Engineer: The target is the flagellar protein FliJ from Treponema sp.: MKKFQFKMQKILDLRKFEQQQAEAELGIANAEVARIQRELDNIAMQKVRTSKANEGQTDFYILTQMERYFVGLDIKKEIFLQKMVQAQMVADEKRAVVLECMKKTKSLEKLRDKHFEAWKKETLRQEEIAVDDVVTAKSHQESS

The starting design is a 63-residue minibinder: SSFFSKEELEVAIDLVKEIIENGGGNEEFTEAVIDDARDILEEMADSDDPELVEELRALLEEI

Folding the sequences together gives this model.
Amino acid sequence: MKKFQFKMQKILDLRKFEQQQAEAELGIANAEVARIQRELDNIAMQKVRTSKANEGQTDFYILTQMERYFVGLDIKKEIFLQKMVQAQMVADEKRAVVLECMKKTKSLEKLRDKHFEAWKKETLRQEEIAVDDVVTAKSHQESS
Amino acid sequence: SSFFSKEELEVAIDLVKEIIENGGGNEEFTEAVIDDARDILEEMADSDDPELVEELRALLEEI
């Protein structure tokens, strides 16, 4: 039961596949951004936990070791901030590719929708002609 | 029956231009575009848009 066929359907399917691949690449890039954000959150949490665990501490040796630990966390934070800039640039690049793929897919879908509406109107017109022919033939049989 | 239109010519032209610009990197896509563009040319040879027909024909000759 074939009613409507879009001539460029294979091209549309290939565009959808390209879009799906671009979306997967953006998802990987977004996951990397999220991973780096979790590392930054982890550093912030480690600072809070260490500060709370040593609340009221007065021993100079312990306070000195805590400050050394915080310096290490700050160095680690700076590394992840630099990685975040790079990861965000990659995600922005992949997002631009997705948007371009979506534009190309939507252009073909719009054409398919126009062809479907034209086909639907023609199918209705053909059905109306067929009904009129039956009515005309029936009138000939009855009047003659 | 085929309902090829001016819009279909424009889409085919854009697709062939894309192949030319990208150097035909995807063989399956390239083959589908060329096949459909040639079918459009055959069905629209005496179309109301002879400039678009000639543009598509010229682009296909570049391939």

How does it sit?

Analyst: Every structure and change in binding here is predicted, not measured. Two binder helices lie against the target's Met8, Ile11, Leu14 and Leu111, a hydrophobic patch bordered by lysines and Arg15.

Engineer: The first round changes binder glutamate 18 to arginine and alanine 32 to glycine. Glu18 forms salt bridges with target Arg15 and Lys104, and Ala32 touches target Lys10. What happens to predicted affinity?

Analyst: It falls, and no reliable pose emerges. Arginine probably repels those positive residues, while glycine may loosen the helix.

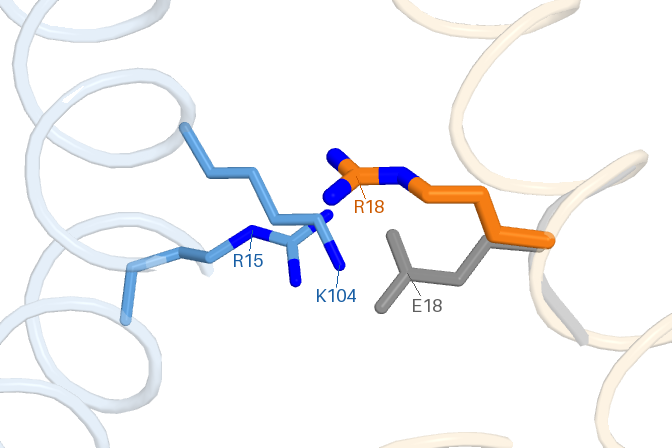
Glutamate 18 to arginine, overlaid on the earlier pose near target Arg15 and Lys104, with the old side chain gray, the new orange and target residues blue. Throughout, dashed lines are the polar contacts of just the one model drawn; only those that persist from model to model count as bonds in the text.

Engineer: Consider leucine 15 to tryptophan with phenylalanine 29 to glutamine. Leu15 meets target Ile11; Phe29 meets target Leu14 and Arg15. Worth it?

Analyst: Probably not; binding is predicted to fall. Placement becomes uncertain, perhaps through crowding by tryptophan or loss of Phe29's nonpolar surface.

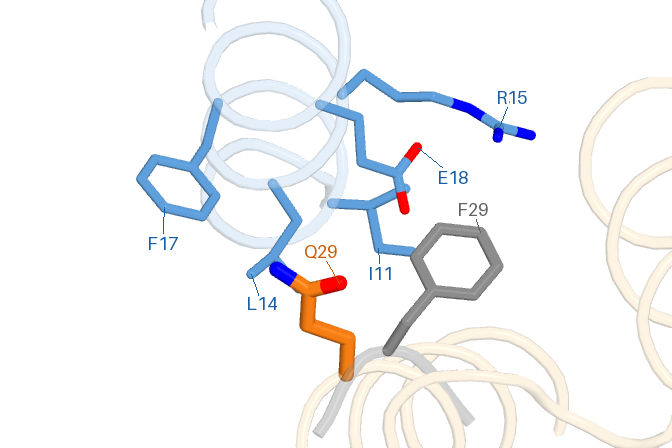
Phenylalanine 29 to glutamine, overlaid on the earlier pose near target Leu14 and Arg15.

Engineer: Glu28 rests against target Leu14, and Ile40 grazes target Met8. Would glutamate 28 to aspartate plus isoleucine 40 to tyrosine improve the working design?

Analyst: No, a setback is predicted, with no clear docking. Aspartate may fall short of Leu14, or tyrosine may fit poorly.

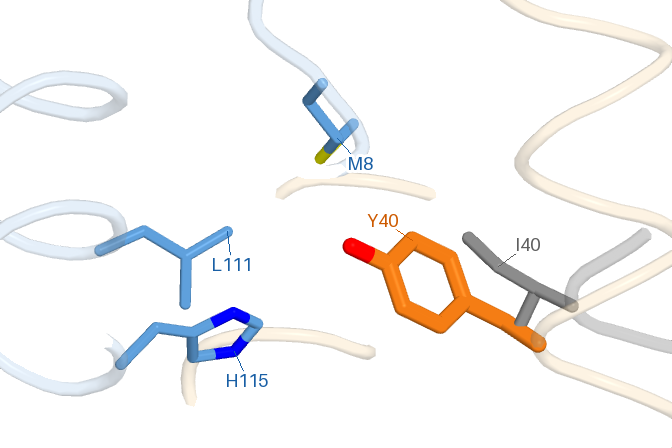
Isoleucine 40 to tyrosine, with target Met8, Leu111 and His115.

Engineer: Val33 contacts target Ile11. Is the target held less tightly after changing valine 33 to tyrosine?

Analyst: Yes, less tightly in the prediction, and the pose is unresolved. The space beside Ile11 probably cannot take a large ring.

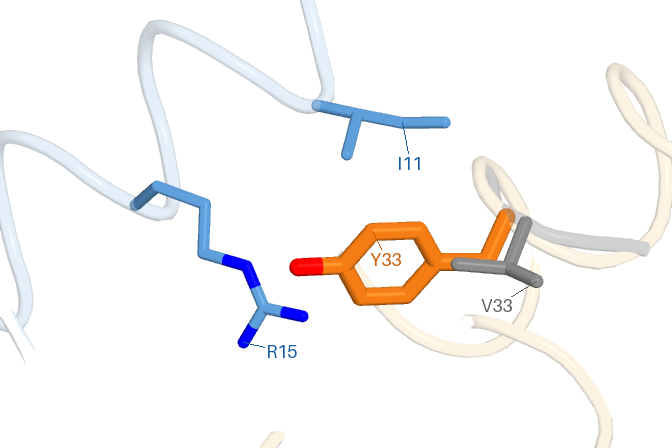
Valine 33 to tyrosine, overlaid on the earlier pose near target Ile11 and Arg15.

Engineer: Phe4 lies against target Lys7, and Glu7 touches and pairs with target Lys114. Can phenylalanine 4 to tyrosine with glutamate 7 to aspartate out-bind the working design?

Analyst: Yes, it is predicted to, and both replacements carry forward. Tyr4 keeps the Lys7 contact; Asp7 keeps the salt bridge and now packs against target Leu111. The shorter acid may sit more snugly, though either replacement could be responsible.

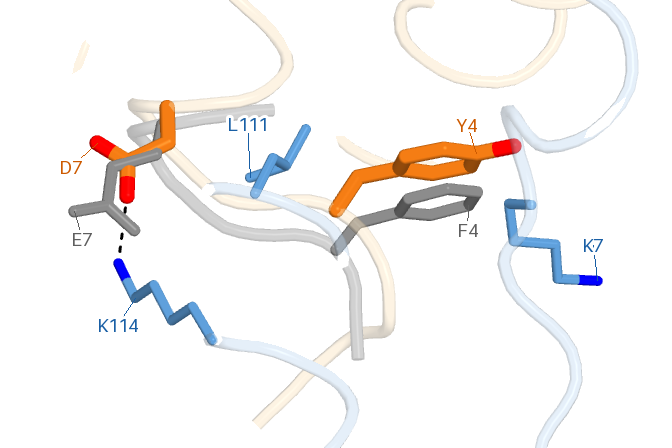
Glutamate 7 to aspartate and phenylalanine 4 to tyrosine, with target Lys7, Leu111 and Lys114.

Engineer: With Asp7 making those contacts and Glu28 on target Leu14, does aspartate 7 to asparagine plus glutamate 28 to methionine strengthen binding?

Analyst: No, predicted binding gets far weaker, with no dependable pose. Asparagine cannot form the salt bridge, and removing two acids probably reduces attraction to this positive site.

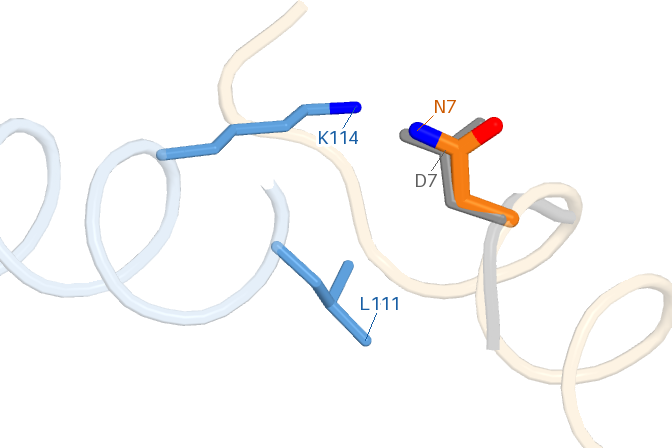
Aspartate 7 to asparagine, overlaid on the earlier pose near target Leu111 and Lys114.

Engineer: Phe29 currently leans on target Arg15. Describe the effect of phenylalanine 29 to tryptophan.

Analyst: Predicted affinity falls sharply, and the binder's position is uncertain. Both residues are aromatic, so size or shape is the likely problem.

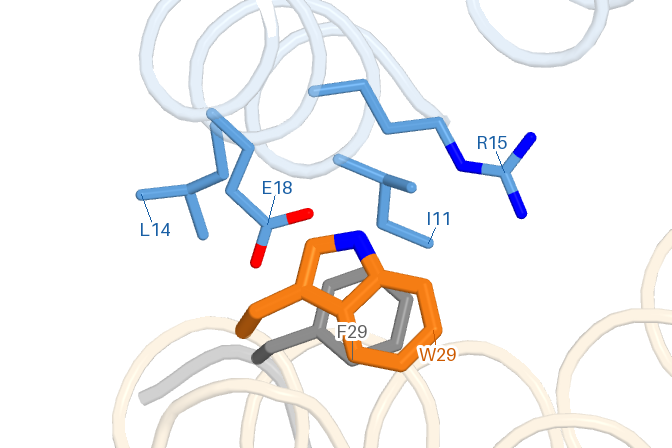
Phenylalanine 29 to tryptophan, with target Ile11, Leu14 and Arg15.

Engineer: Asp36 touches target Ile11. Is aspartate 36 to asparagine worthwhile?

Analyst: Probably, yes. A gain in binding is predicted, and the replacement stays. Asn36 touches target Met8 as well as Ile11. A neutral amide is presumably easier to bury against these nonpolar residues than a charge.

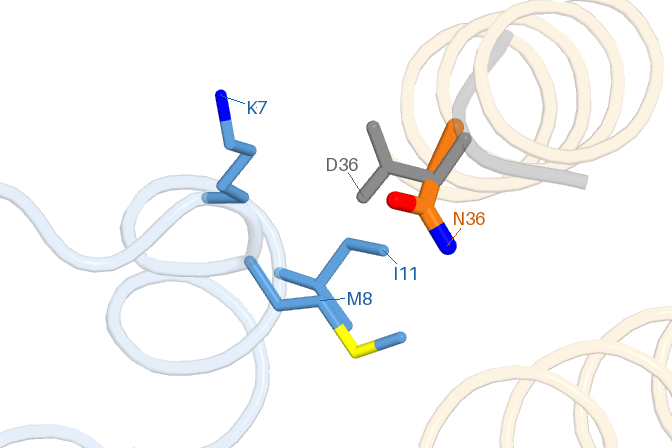
Aspartate 36 to asparagine, with target Lys7, Met8 and Ile11.

Engineer: This round changes serine 2 to methionine, alanine 12 to leucine and aspartate 49 to tyrosine. None of the old residues consistently touches the target. Would switching help?

Analyst: Yes, an improvement is predicted, and all three are kept. Leu12 reaches target Met8, and Asn36 gains a hydrogen bond to the backbone of target Lys7. Met2 and Tyr49 make no lasting contact, so leucine's packing is a plausible cause, though it is not tested alone.

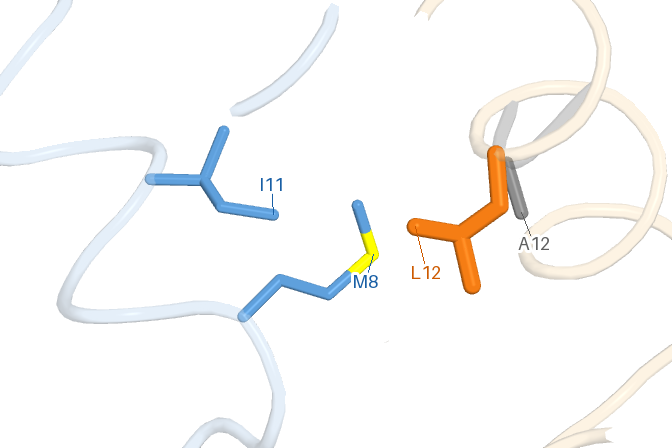
Alanine 12 to leucine, with target Met8 and Ile11.

Engineer: Val11 touches target Met8, and Phe29 now spans target Ile11, Leu14 and Arg15. Is binding looser after valine 11 to tyrosine and phenylalanine 29 to tryptophan?

Analyst: Yes, far looser as modelled, with no settled pose. Both may crowd the interface, but this tryptophan is also harmful alone, so tyrosine's share is unclear.

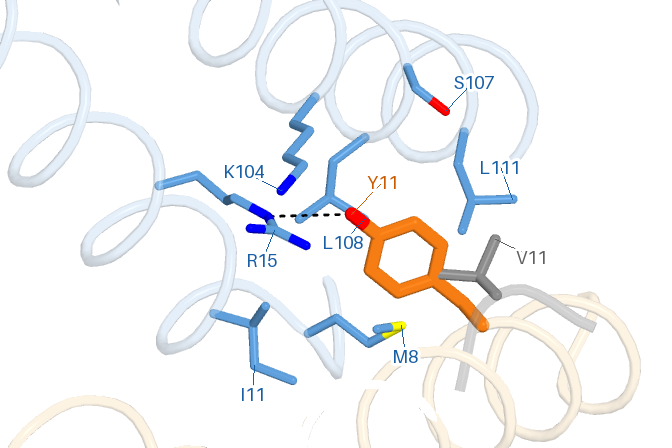
Valine 11 to tyrosine, with target Met8, Ile11, Leu108 and Leu111.

Engineer: Tyr4 rests on target Lys7. Can tyrosine 4 to aspartate beat the working design?

Analyst: No, it roughly ties in predicted binding, so Tyr4 stays. Asp4 forms a salt bridge with target Lys114, Glu43 forms one with target Lys7, and Val11 meets target Leu111. However, Glu8 loses its Leu111 contact and its hydrogen bond to target His115. Gains and losses appear to cancel.

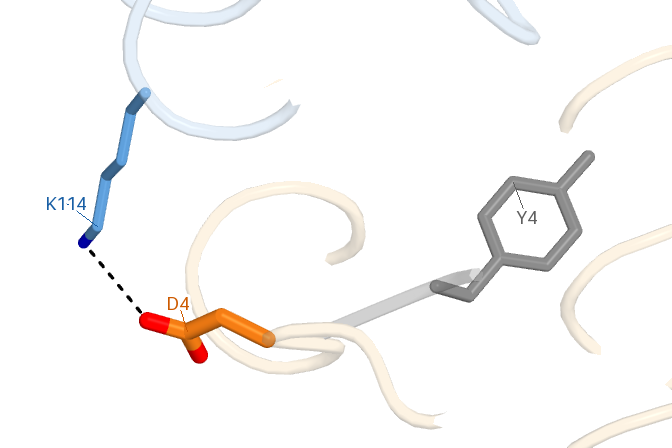
Tyrosine 4 to aspartate near target Lys114, with the old binder overlaid on the new pose.

Engineer: Does phenylalanine 29 to alanine, at the contact with target Ile11, Leu14 and Arg15, strengthen binding?

Analyst: No, computed binding is much weaker, and the binder cannot be placed reliably. A methyl group probably leaves a gap where the ring covers three residues.

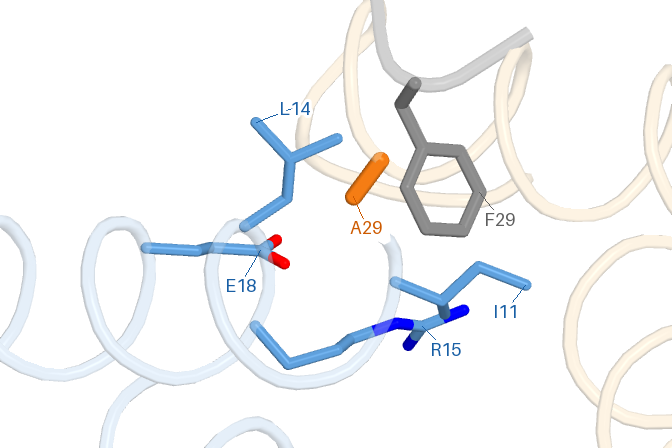
Phenylalanine 29 to alanine, with target Ile11, Leu14 and Arg15.

Engineer: Binder Glu18 still pairs with target Arg15 and Lys104. How does glutamate 18 to isoleucine change predicted affinity?

Analyst: It drops steeply, leaving no trustworthy pose. Isoleucine can form neither salt bridge, and this lone replacement suggests those bridges anchor the binder.

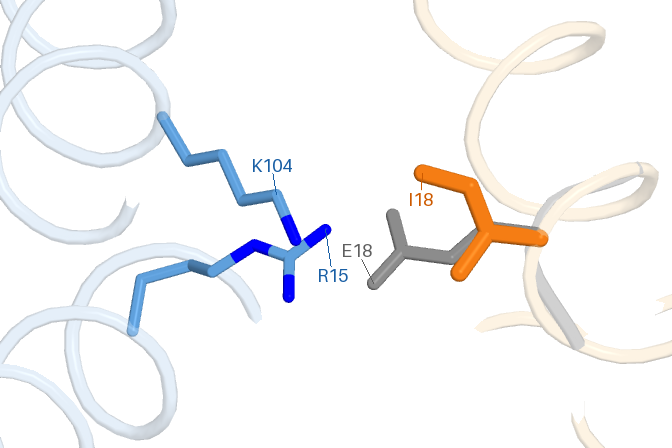
Glutamate 18 to isoleucine, overlaid on the earlier pose near target Arg15 and Lys104.

Engineer: How about leucine 15 to proline and glutamate 28 to arginine, where the binder touches target Ile11 and Leu14 respectively? Worth making?

Analyst: Probably not; a large loss of binding is predicted, and docking is unclear. Proline likely disrupts the first helix, while arginine adds positive charge near an already positive surface.

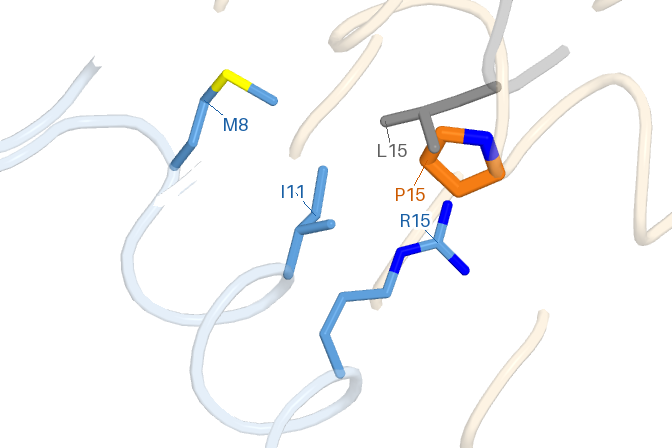
Leucine 15 to proline, with target Met8, Ile11 and Arg15.

Engineer: Val11 sits on target Met8, and Glu18 bridges target Arg15 and Lys104. Would valine 11 to tryptophan with glutamate 18 to tyrosine make a better design?

Analyst: No, a major setback is expected, without a well-defined pose. Losing the acid could explain it, and tryptophan's bulk may contribute.

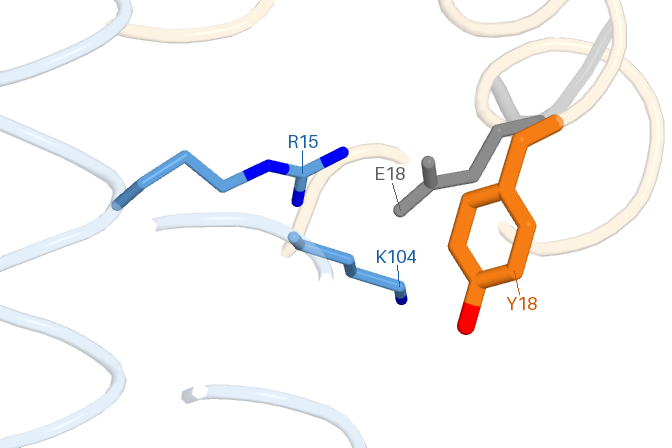
Glutamate 18 to tyrosine, overlaid on the earlier pose near target Arg15 and Lys104.

Engineer: Phe3 brushes target Lys7 and His115. Glu8 contacts target Met8, Leu111 and His115, hydrogen bonding to the histidine. Is binding less tight after phenylalanine 3 to proline and glutamate 8 to aspartate?

Analyst: No, it is predicted to be tighter, and both are kept. Their own contacts are unchanged, but Met2 now lies against target Ala118 and Trp119, and its backbone hydrogen bonds to target Lys7. Proline may steer the loop into place, though aspartate's part cannot be separated.

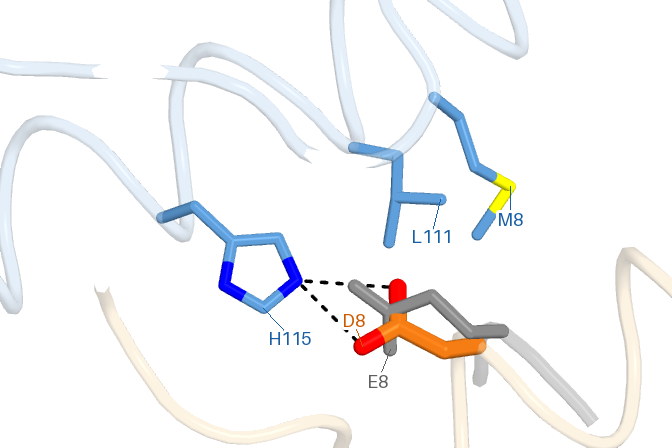
Glutamate 8 to aspartate, with target Met8, Leu111 and His115.

Engineer: Which design is best overall?

Analyst: The working design from that round: SMPYSKDDLEVLIDLVKEIIENGGGNEEFTEAVIDNARDILEEMADSDYPELVEELRALLEEI

It carries Met2, Pro3, Tyr4, Asp7, Asp8, Leu12, Asn36 and Tyr49. It is predicted to bind far better than the start, with a confidently modelled interface.

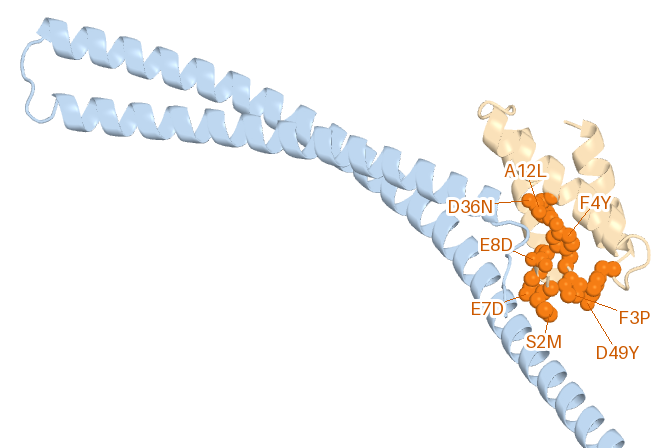
The final complex, with the target pale blue, the binder pale orange and side chains that differ from the start as orange spheres.

Engineer: What does this target want from a binder?

Analyst: The predictions favor a closely fitted hydrophobic center: binder Val11, Leu12, Leu15, Phe29 and Val33 over target Met8, Ile11, Leu14 and Leu111. Around it they favor acids, with binder Glu18 facing target Arg15 and Lys104, Asp7 facing target Lys114, and Asp8 facing target His115. Position 36 does better as a neutral amide that can bond to the target's backbone. In the binder's opening loop, Met2 extends the interface, and position 4 accepts either tyrosine or aspartate.

They argue against removing the acid at 18, enlarging or shrinking Phe29, or putting a large ring at 33. Aromatics at 11, tryptophan or proline at 15, and replacements of Glu28 also look unfavorable, though that evidence comes only from paired changes.